Scientist: The target is a DUF1905 domain-containing protein from Sphingomonadales, and the binder is a nanobody.

The target sequence is: MHDSNSTLTFTAELWRWTPQPPAKASWHFVTVTGAVADALRARAFELRAMGGARGFGSVRVEACIQGVRFASSVFPHSESGGYVLPVKAEVRRAARIAAGDLVEVEIRA

The starting nanobody, numbered sequentially rather than by an antibody scheme, is: QLQLVESGGGLVQAGGSMRLSCAASRNLDDYLMGWHRQAPGKQRELVAKIFMGRPTYADSVKGRFTISRDNTKNTVYLQMNSLKVEDTAVYYCAAIAIADAEDYWGQGTQVTVSS

Structure prediction before any mutation:
């Protein structure tokens, strides 16, 4: 039985993705892999069993990056085999981070 | 709010083809888009999605189904080839805003594959 209130911590690079033209804005993500991704996958399984699952295999989370707390979701990411966490512009400004930075991340699912 | 309207469903013979459309009420750049289906007596399952420009498919439909989008028409498509009776289901278009908590679902369109 997994503890759904556990805080998962890791360091990851903030990276930028730009949609195909005529896209107006870029998206920013951190990638979640390894044991943290395994914990999120177990949580996603629990949610499906209870009828609380979000679409496309995503999991609602509370995150903290560089001391800035925000609500979001993690999305399955086939290239890494893990998840990605989107990081909005307002969070990036408050945390004073940009693409290419290594950031400390906490996730609670 | 984002509204999604599916079209293109109906009756088709096994081995046939069908194309579903999902028209959105606004630009889709900030959304993960995809298709789910629900067969009688079964739970809703993911069929296909486009995320960050990359399509992903359920194993049961790989090689037969193709998801695509037309950003100029705010529309996502599901091309279904080599249809099987097992593909009979209500097909739902769905969208998730990448940075927010809300899921958006269409009303569904029935696809019936006869043998």
């Amino acid at each position: 039985m997994h503890d759904s209130n556990s805080t998962l911590t890791f360091t990851a690079e903030l990276w930028r993705w730009t949609p195909q033209p005529p896209a107006k804005a870029s998206w920013h993500f951190v990638t979640v892999t390894g044991a943290v991704a395994d914990a999120l996958r177990a949580r996603a399984f629990e949610l499906r069993a209870m009828g609380g699952a979000r679409g496309f295999g995503s999991v609602r989370v509370e995150a903290c990056i560089q001391g800035v707390r925000f609500a979001s979701s993690v999305f399955p990411h086939s290239e890494s085999g893990g998840y990605v966490l989107p990081v909005k512009a307002e969070v990036r400004r408050a945390a004073r981070i940009a693409a290419g930075d290594l950031v400390e991340v906490e996730i609670r699912a | 709010q984002l509204q999604l309207v599916e079209s293109g469903g109906g009756l088709v013979q096994a081995g046939g083809s069908m194309r579903l459309s999902c028209a959105a009420s606004r630009n889709l750049d900030d959304y993960l888009m995809g298709w789910h289906r629900q067969a009688p007596g079964k739970q809703r399952e993911l069929v296909a999605k486009i995320f960050m420009g990359r399509p992903t498919y359920a194993d049961s439909v790989k090689g037969r189904f193709t998801i695509s989008r037309d950003n100029t028409k705010n529309t996502v498509y599901l091309q279904m080839n080599s249809l099987k009776v097992e593909d009979t289901a209500v097909y739902y278009c769905a969208a998730i805003a990448i940075a927010d908590a809300e899921d958006y679902w269409g009303q569904g369109t029935q696809v019936t594959v006869s043998s």

What is the site like?

Colleague: The target's strands present aromatic residues, including W17, W27, F29 and F75, while its loops supply F56 and the charged R54 and E79. Every structure and binding outcome here comes from computation, not experiment.

Scientist: Is G to S at binder position 34, in CDR1, bad news for binding? The glycine only grazes target F56.

Colleague: Yes, predicted binding suffers, so the start remains the parent sequence, our best so far. Serine makes no stable contact, and binder H36 and D30 lose target F56 and W27 respectively, despite gains elsewhere. There may be little room for a side chain here.

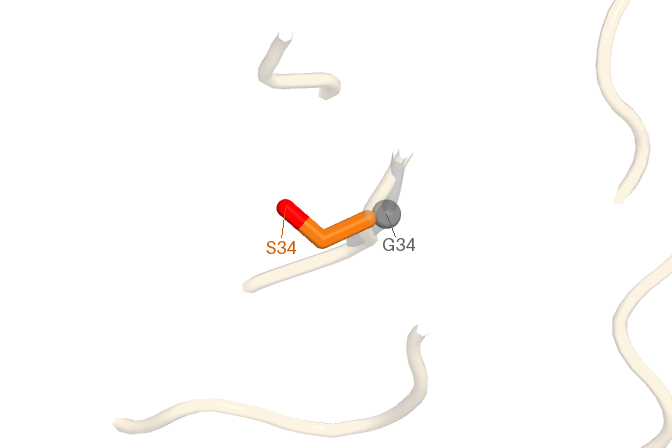
G to S at position 34, old residue gray and new orange, with no target residue (blue in other close-ups) near enough to draw. The close-ups each come from a single predicted structure, whose polar contacts are dashed; the text follows the consensus of the predictions, so the two can differ.

Scientist: Would it bind better or worse with G to L at position 34 and K to W at position 49? K49, in CDR2, rests against target F56.

Colleague: Worse, by prediction. Neither new residue holds a contact, and binder H36 and A94 also lose target F56. Added bulk plausibly displaces that ring, though either replacement could be responsible.

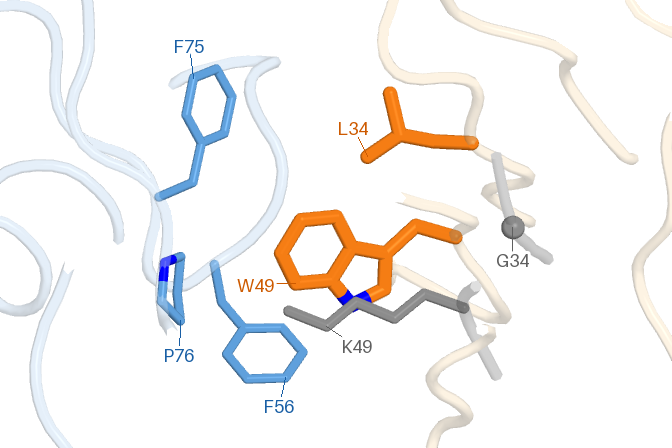
G to L at position 34 and K to W at position 49, with target F56, F75 and P76.

Scientist: Would G to W at position 34 with I to D at position 98 help or hurt? I98, in CDR3, lies against target W27 and P86.

Colleague: It is predicted to hurt badly. No reliable bound arrangement emerges, so there are no contacts to interpret. Crowding at 34 and a charge against a nonpolar surface are both possible causes.

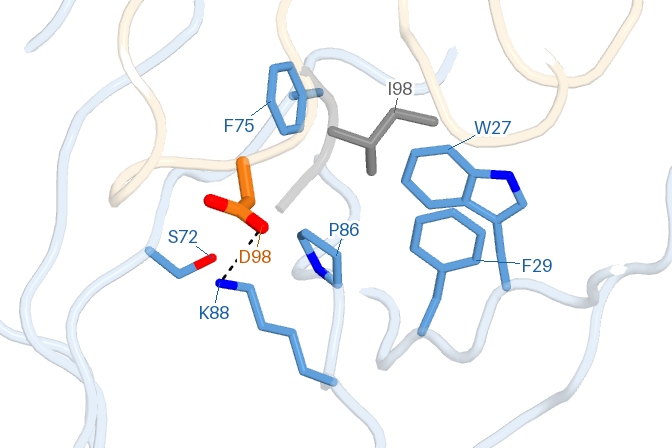
I to D at position 98, with target residues including W27, F29 and P86.

Scientist: Is the candidate with F to I at position 51 and A to L at position 94 a better binder? F51, in CDR2, meets target F75 and V84, and A94, in CDR3, meets target F56.

Colleague: No, it is modelled on par with the parent sequence, which stays. I51 merely brushes target P76, but L94 covers target G55 and F56, and binder K49 hydrogen bonds to the F56 backbone. The gains may offset the loss.

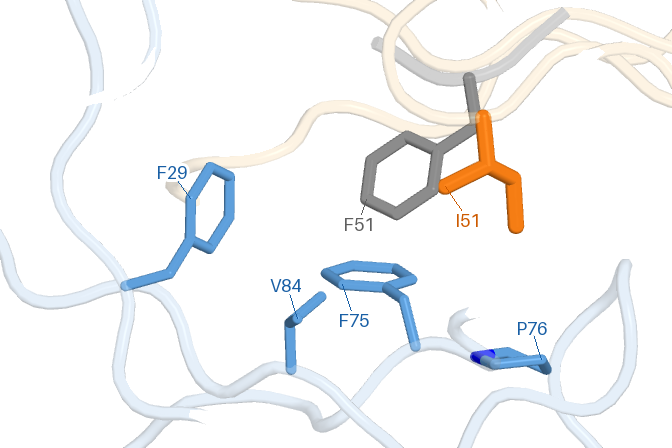
F to I at position 51, with target F29, F75, P76 and V84.

Scientist: Is M to L at position 52 bad news? This CDR2 methionine touches target W15, W17 and F29.

Colleague: No, good news: predicted binding rises, and this becomes the parent sequence. Leucine gives up W15, keeps the other two rings and adds a backbone hydrogen bond to W17. Its less flexible side chain may seat the loop better.

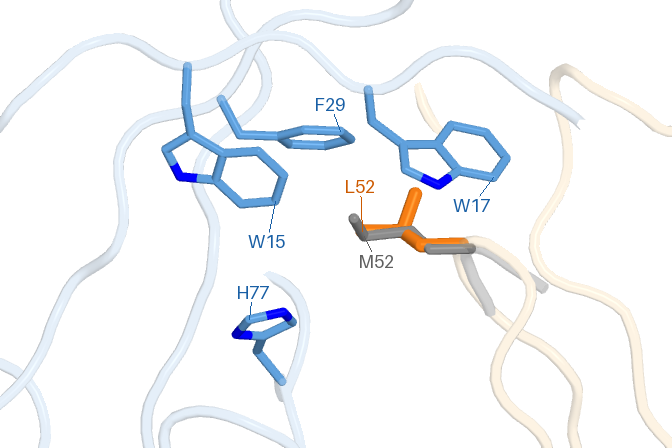
M to L at position 52, with target W15, W17, F29 and H77.

Scientist: Is binding better or worse after L to V at position 32 and M to S at position 33? In CDR1, L32 leans on target F56, which M33 hardly reaches.

Colleague: Better, in the prediction, and both carry forward. V32 touches target F56 and F75, while S33 stays marginal. Binder H36, R44 and K49 gain hydrogen bonds to target F56, R48 and P76 respectively. Smaller residues may let the surfaces settle closer, but the credit belongs to the pair.

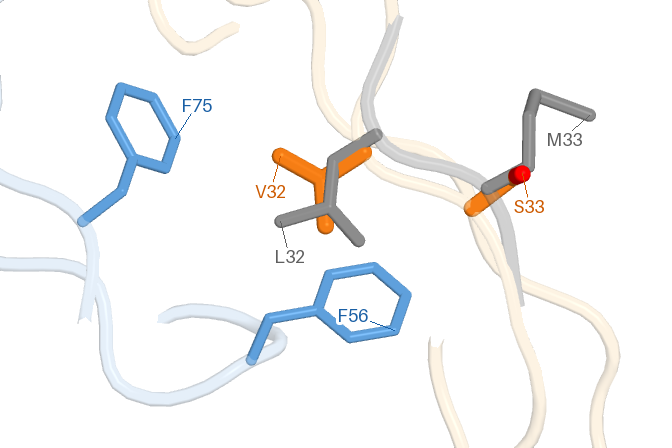
L to V at position 32 and M to S at position 33, with target F56 and F75.

Scientist: Would S to N at position 33 with F to V at position 51 help or hurt? S33 skims target F56, and F51 still covers target F75 and V84.

Colleague: Hurt, with a large predicted drop. N33 stays marginal, V51 scarcely reaches target F75 and P76, and binder K49 loses its bond to P76. The missing ring is the likelier cause, though it isn't isolated.

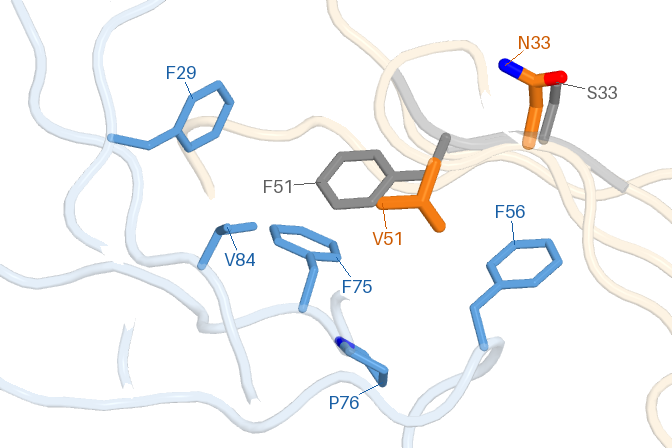
S to N at position 33 and F to V at position 51, with target residues including F56, F75 and V84.

Scientist: Does S to G at position 33 with R to G at position 54 make a better binder? The binder's R54, in CDR2, forms a salt bridge with target E79 and a hydrogen bond with S78.

Colleague: No, a poorer one is predicted. G54 loses both links and G33 remains peripheral. A new salt bridge from binder D100 to target K88 apparently doesn't compensate, and two glycines may also loosen the loops.

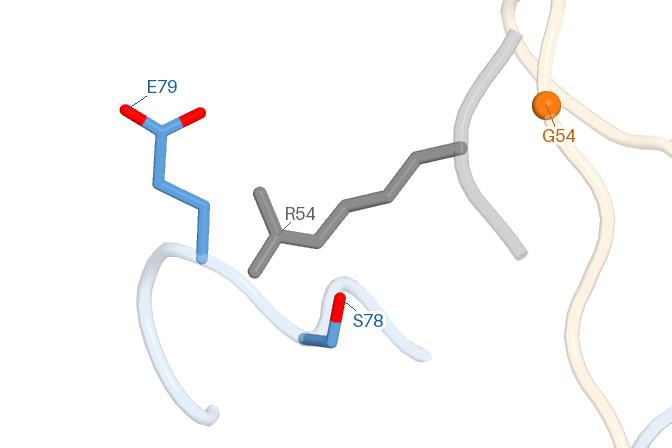
R to G at binder position 54, with target S78 and E79.

Scientist: Is L to V at position 52 bad news? The leucine sits against target W17 and F29.

Colleague: Yes, computed binding suffers. Valine touches the same rings, and the only loss is binder R54's hydrogen bond to target S78, so the contacts explain little. The shorter side chain may fit less snugly.

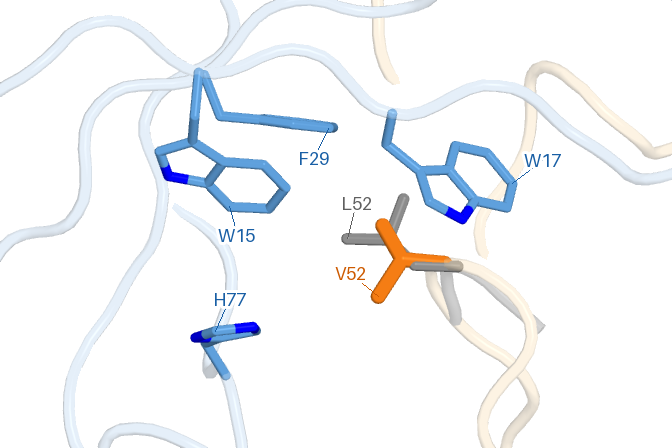
L to V at position 52, with target W15, W17, F29 and H77.

Scientist: Would it bind better or worse with G to F at position 34 and A to I at position 95, in CDR3? Both old residues only graze target F56.

Colleague: Far worse, the prediction says. F34 does reach F56, but binder V32 loses its packing there, H36 loses its hydrogen bond, and I95 holds no contact. Bulk probably disrupts the existing fit around that ring.

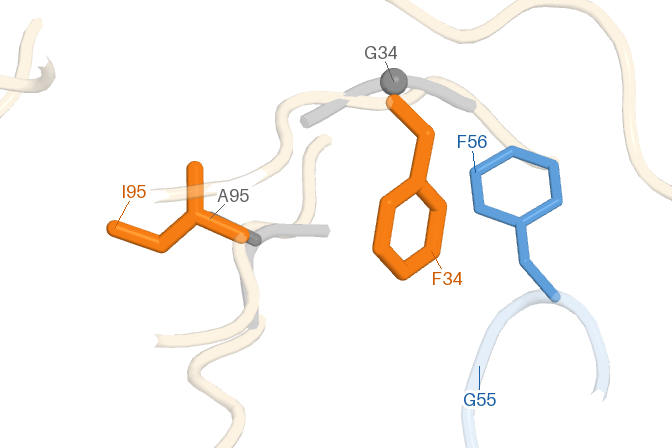
G to F at position 34 and A to I at position 95, with target G55 and F56.

Scientist: Would I to V at position 96 with A to G at position 101 help or hurt? In CDR3, I96 touches target F56 and F75, and A101 makes a backbone hydrogen bond to target R54.

Colleague: Help, as modelled, and both join the parent sequence. Those contacts persist, V96 adds target G55, and binder E102 gains a salt bridge with target R60. Trimming may let the loop lie closer, though neither replacement is tested alone.

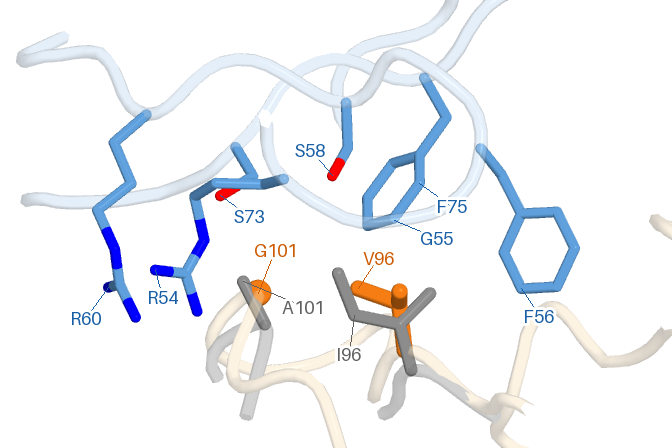
I to V at position 96 and A to G at position 101, with target residues including R54, G55, F56, R60 and F75.

Scientist: Is the candidate with K to Y at position 49 a better binder? The lysine touches target F56 and hydrogen bonds to the P76 backbone.

Colleague: No, predicted binding is on par, so lysine stays. Tyrosine keeps the F56 contact without the hydrogen bond, suggesting that bond is dispensable.

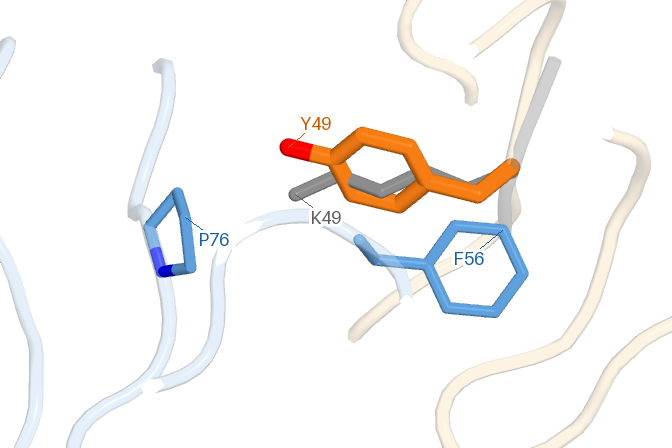
K to Y at position 49, with target F56 and P76.

Scientist: Is S to R at position 33 bad news? The serine has only glancing contact with target F56.

Colleague: No, the predicted news is neutral, and serine stays. Arginine is just as peripheral, which probably explains why its size and charge are tolerated.

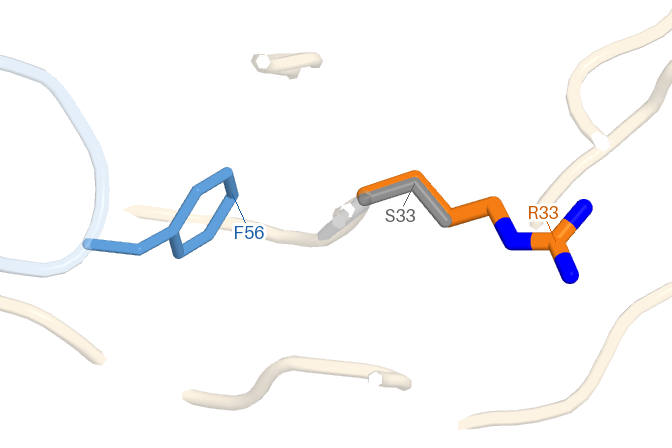
S to R at position 33, with target F56.

Scientist: Is binding better or worse after F to Y at position 51 and T to Y at position 56? F51 rests on target F75 and V84, while binder T56, also in CDR2, brushes target S78.

Colleague: Much worse, by prediction. Y51 keeps both partners and Y56 engages target S78 and E79, but binder R54 loses its packing against E79, and K49 its bond to target P76. The contacts don't explain so large a drop; burying Y51's hydroxyl might contribute.

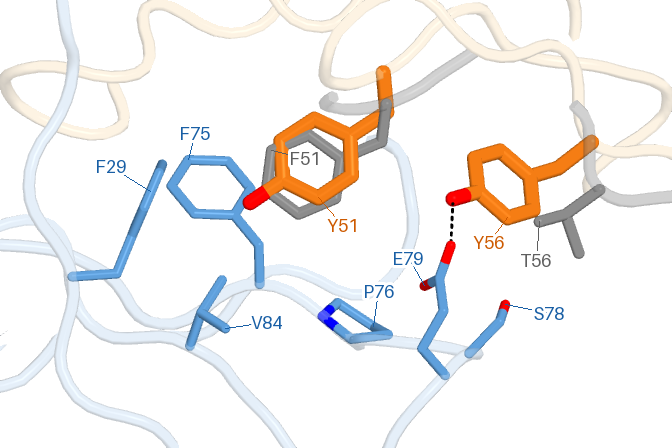
F to Y at position 51 and T to Y at position 56, with target residues including F75, S78, E79 and V84.

Scientist: Would R to H at position 54 with D to H at position 100 help or hurt? Binder R54 engages target S78 and E79, and D100, in CDR3, makes a backbone hydrogen bond to target R60.

Colleague: Neither, really, as computed, so the parent sequence stands. H54 still lies against E79, without the salt bridge, and H100 just skims target S73. Since the glycine candidate fares worse, packing at 54 may matter more than charge.

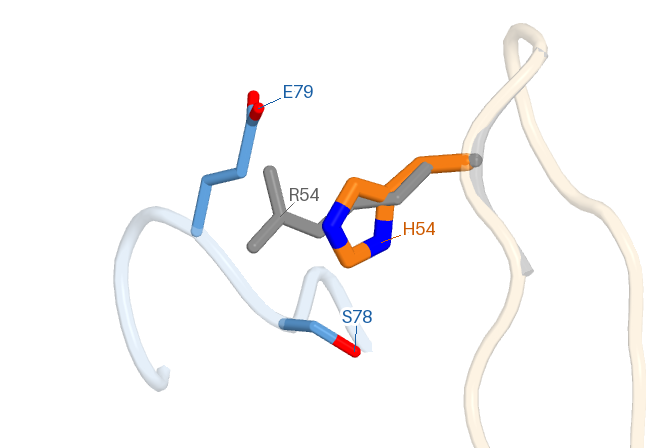
R to H at binder position 54, with target S78 and E79.

Scientist: Does G to S at position 53 make a better binder? This CDR2 glycine hardly touches target W17.

Colleague: No, the two are expected to bind similarly, and glycine stays. Serine is equally marginal, and binder A99's lost contact with target W27 seems to cost little.

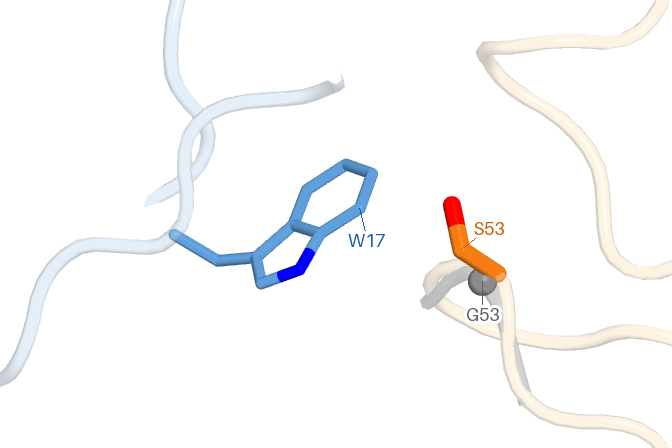
G to S at position 53, with target W17.

Scientist: Which candidate ranks highest overall?

Colleague: The one carrying V32, S33, L52, V96 and G101. It is predicted to bind far better than the start, with a confidently modelled interface.

Its sequence is: QLQLVESGGGLVQAGGSMRLSCAASRNLDDYVSGWHRQAPGKQRELVAKIFLGRPTYADSVKGRFTISRDNTKNTVYLQMNSLKVEDTAVYYCAAVAIADGEDYWGQGTQVTVSS

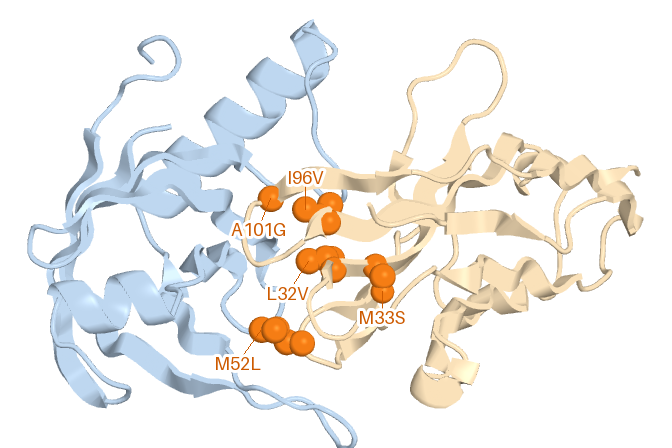
The final complex, target pale blue and binder pale orange, with side chains that differ from the start as orange spheres.

Scientist: So what does this target want from a binder?

Colleague: The predictions favor a close fit around target F56, lined by binder V32, H36, L46, K49, A94 and V96, with glycine at 34. They favor nonpolar partners for the strands: phenylalanine at 51 for target F75 and V84, leucine at 52 for W17 and F29, and isoleucine at 98 for W27, F29 and P86. Binder E102 and D103 pair with target R60 and R54, while binder position 54 suits a side chain that reaches target E79.

Binder positions 33 and 53 look more tolerant. The predictions argue against any side chain tried at 34 and against valine at 52. Less certainly, because those replacements come in pairs, they also disfavor valine or tyrosine at 51, glycine at 54 and aspartate at 98.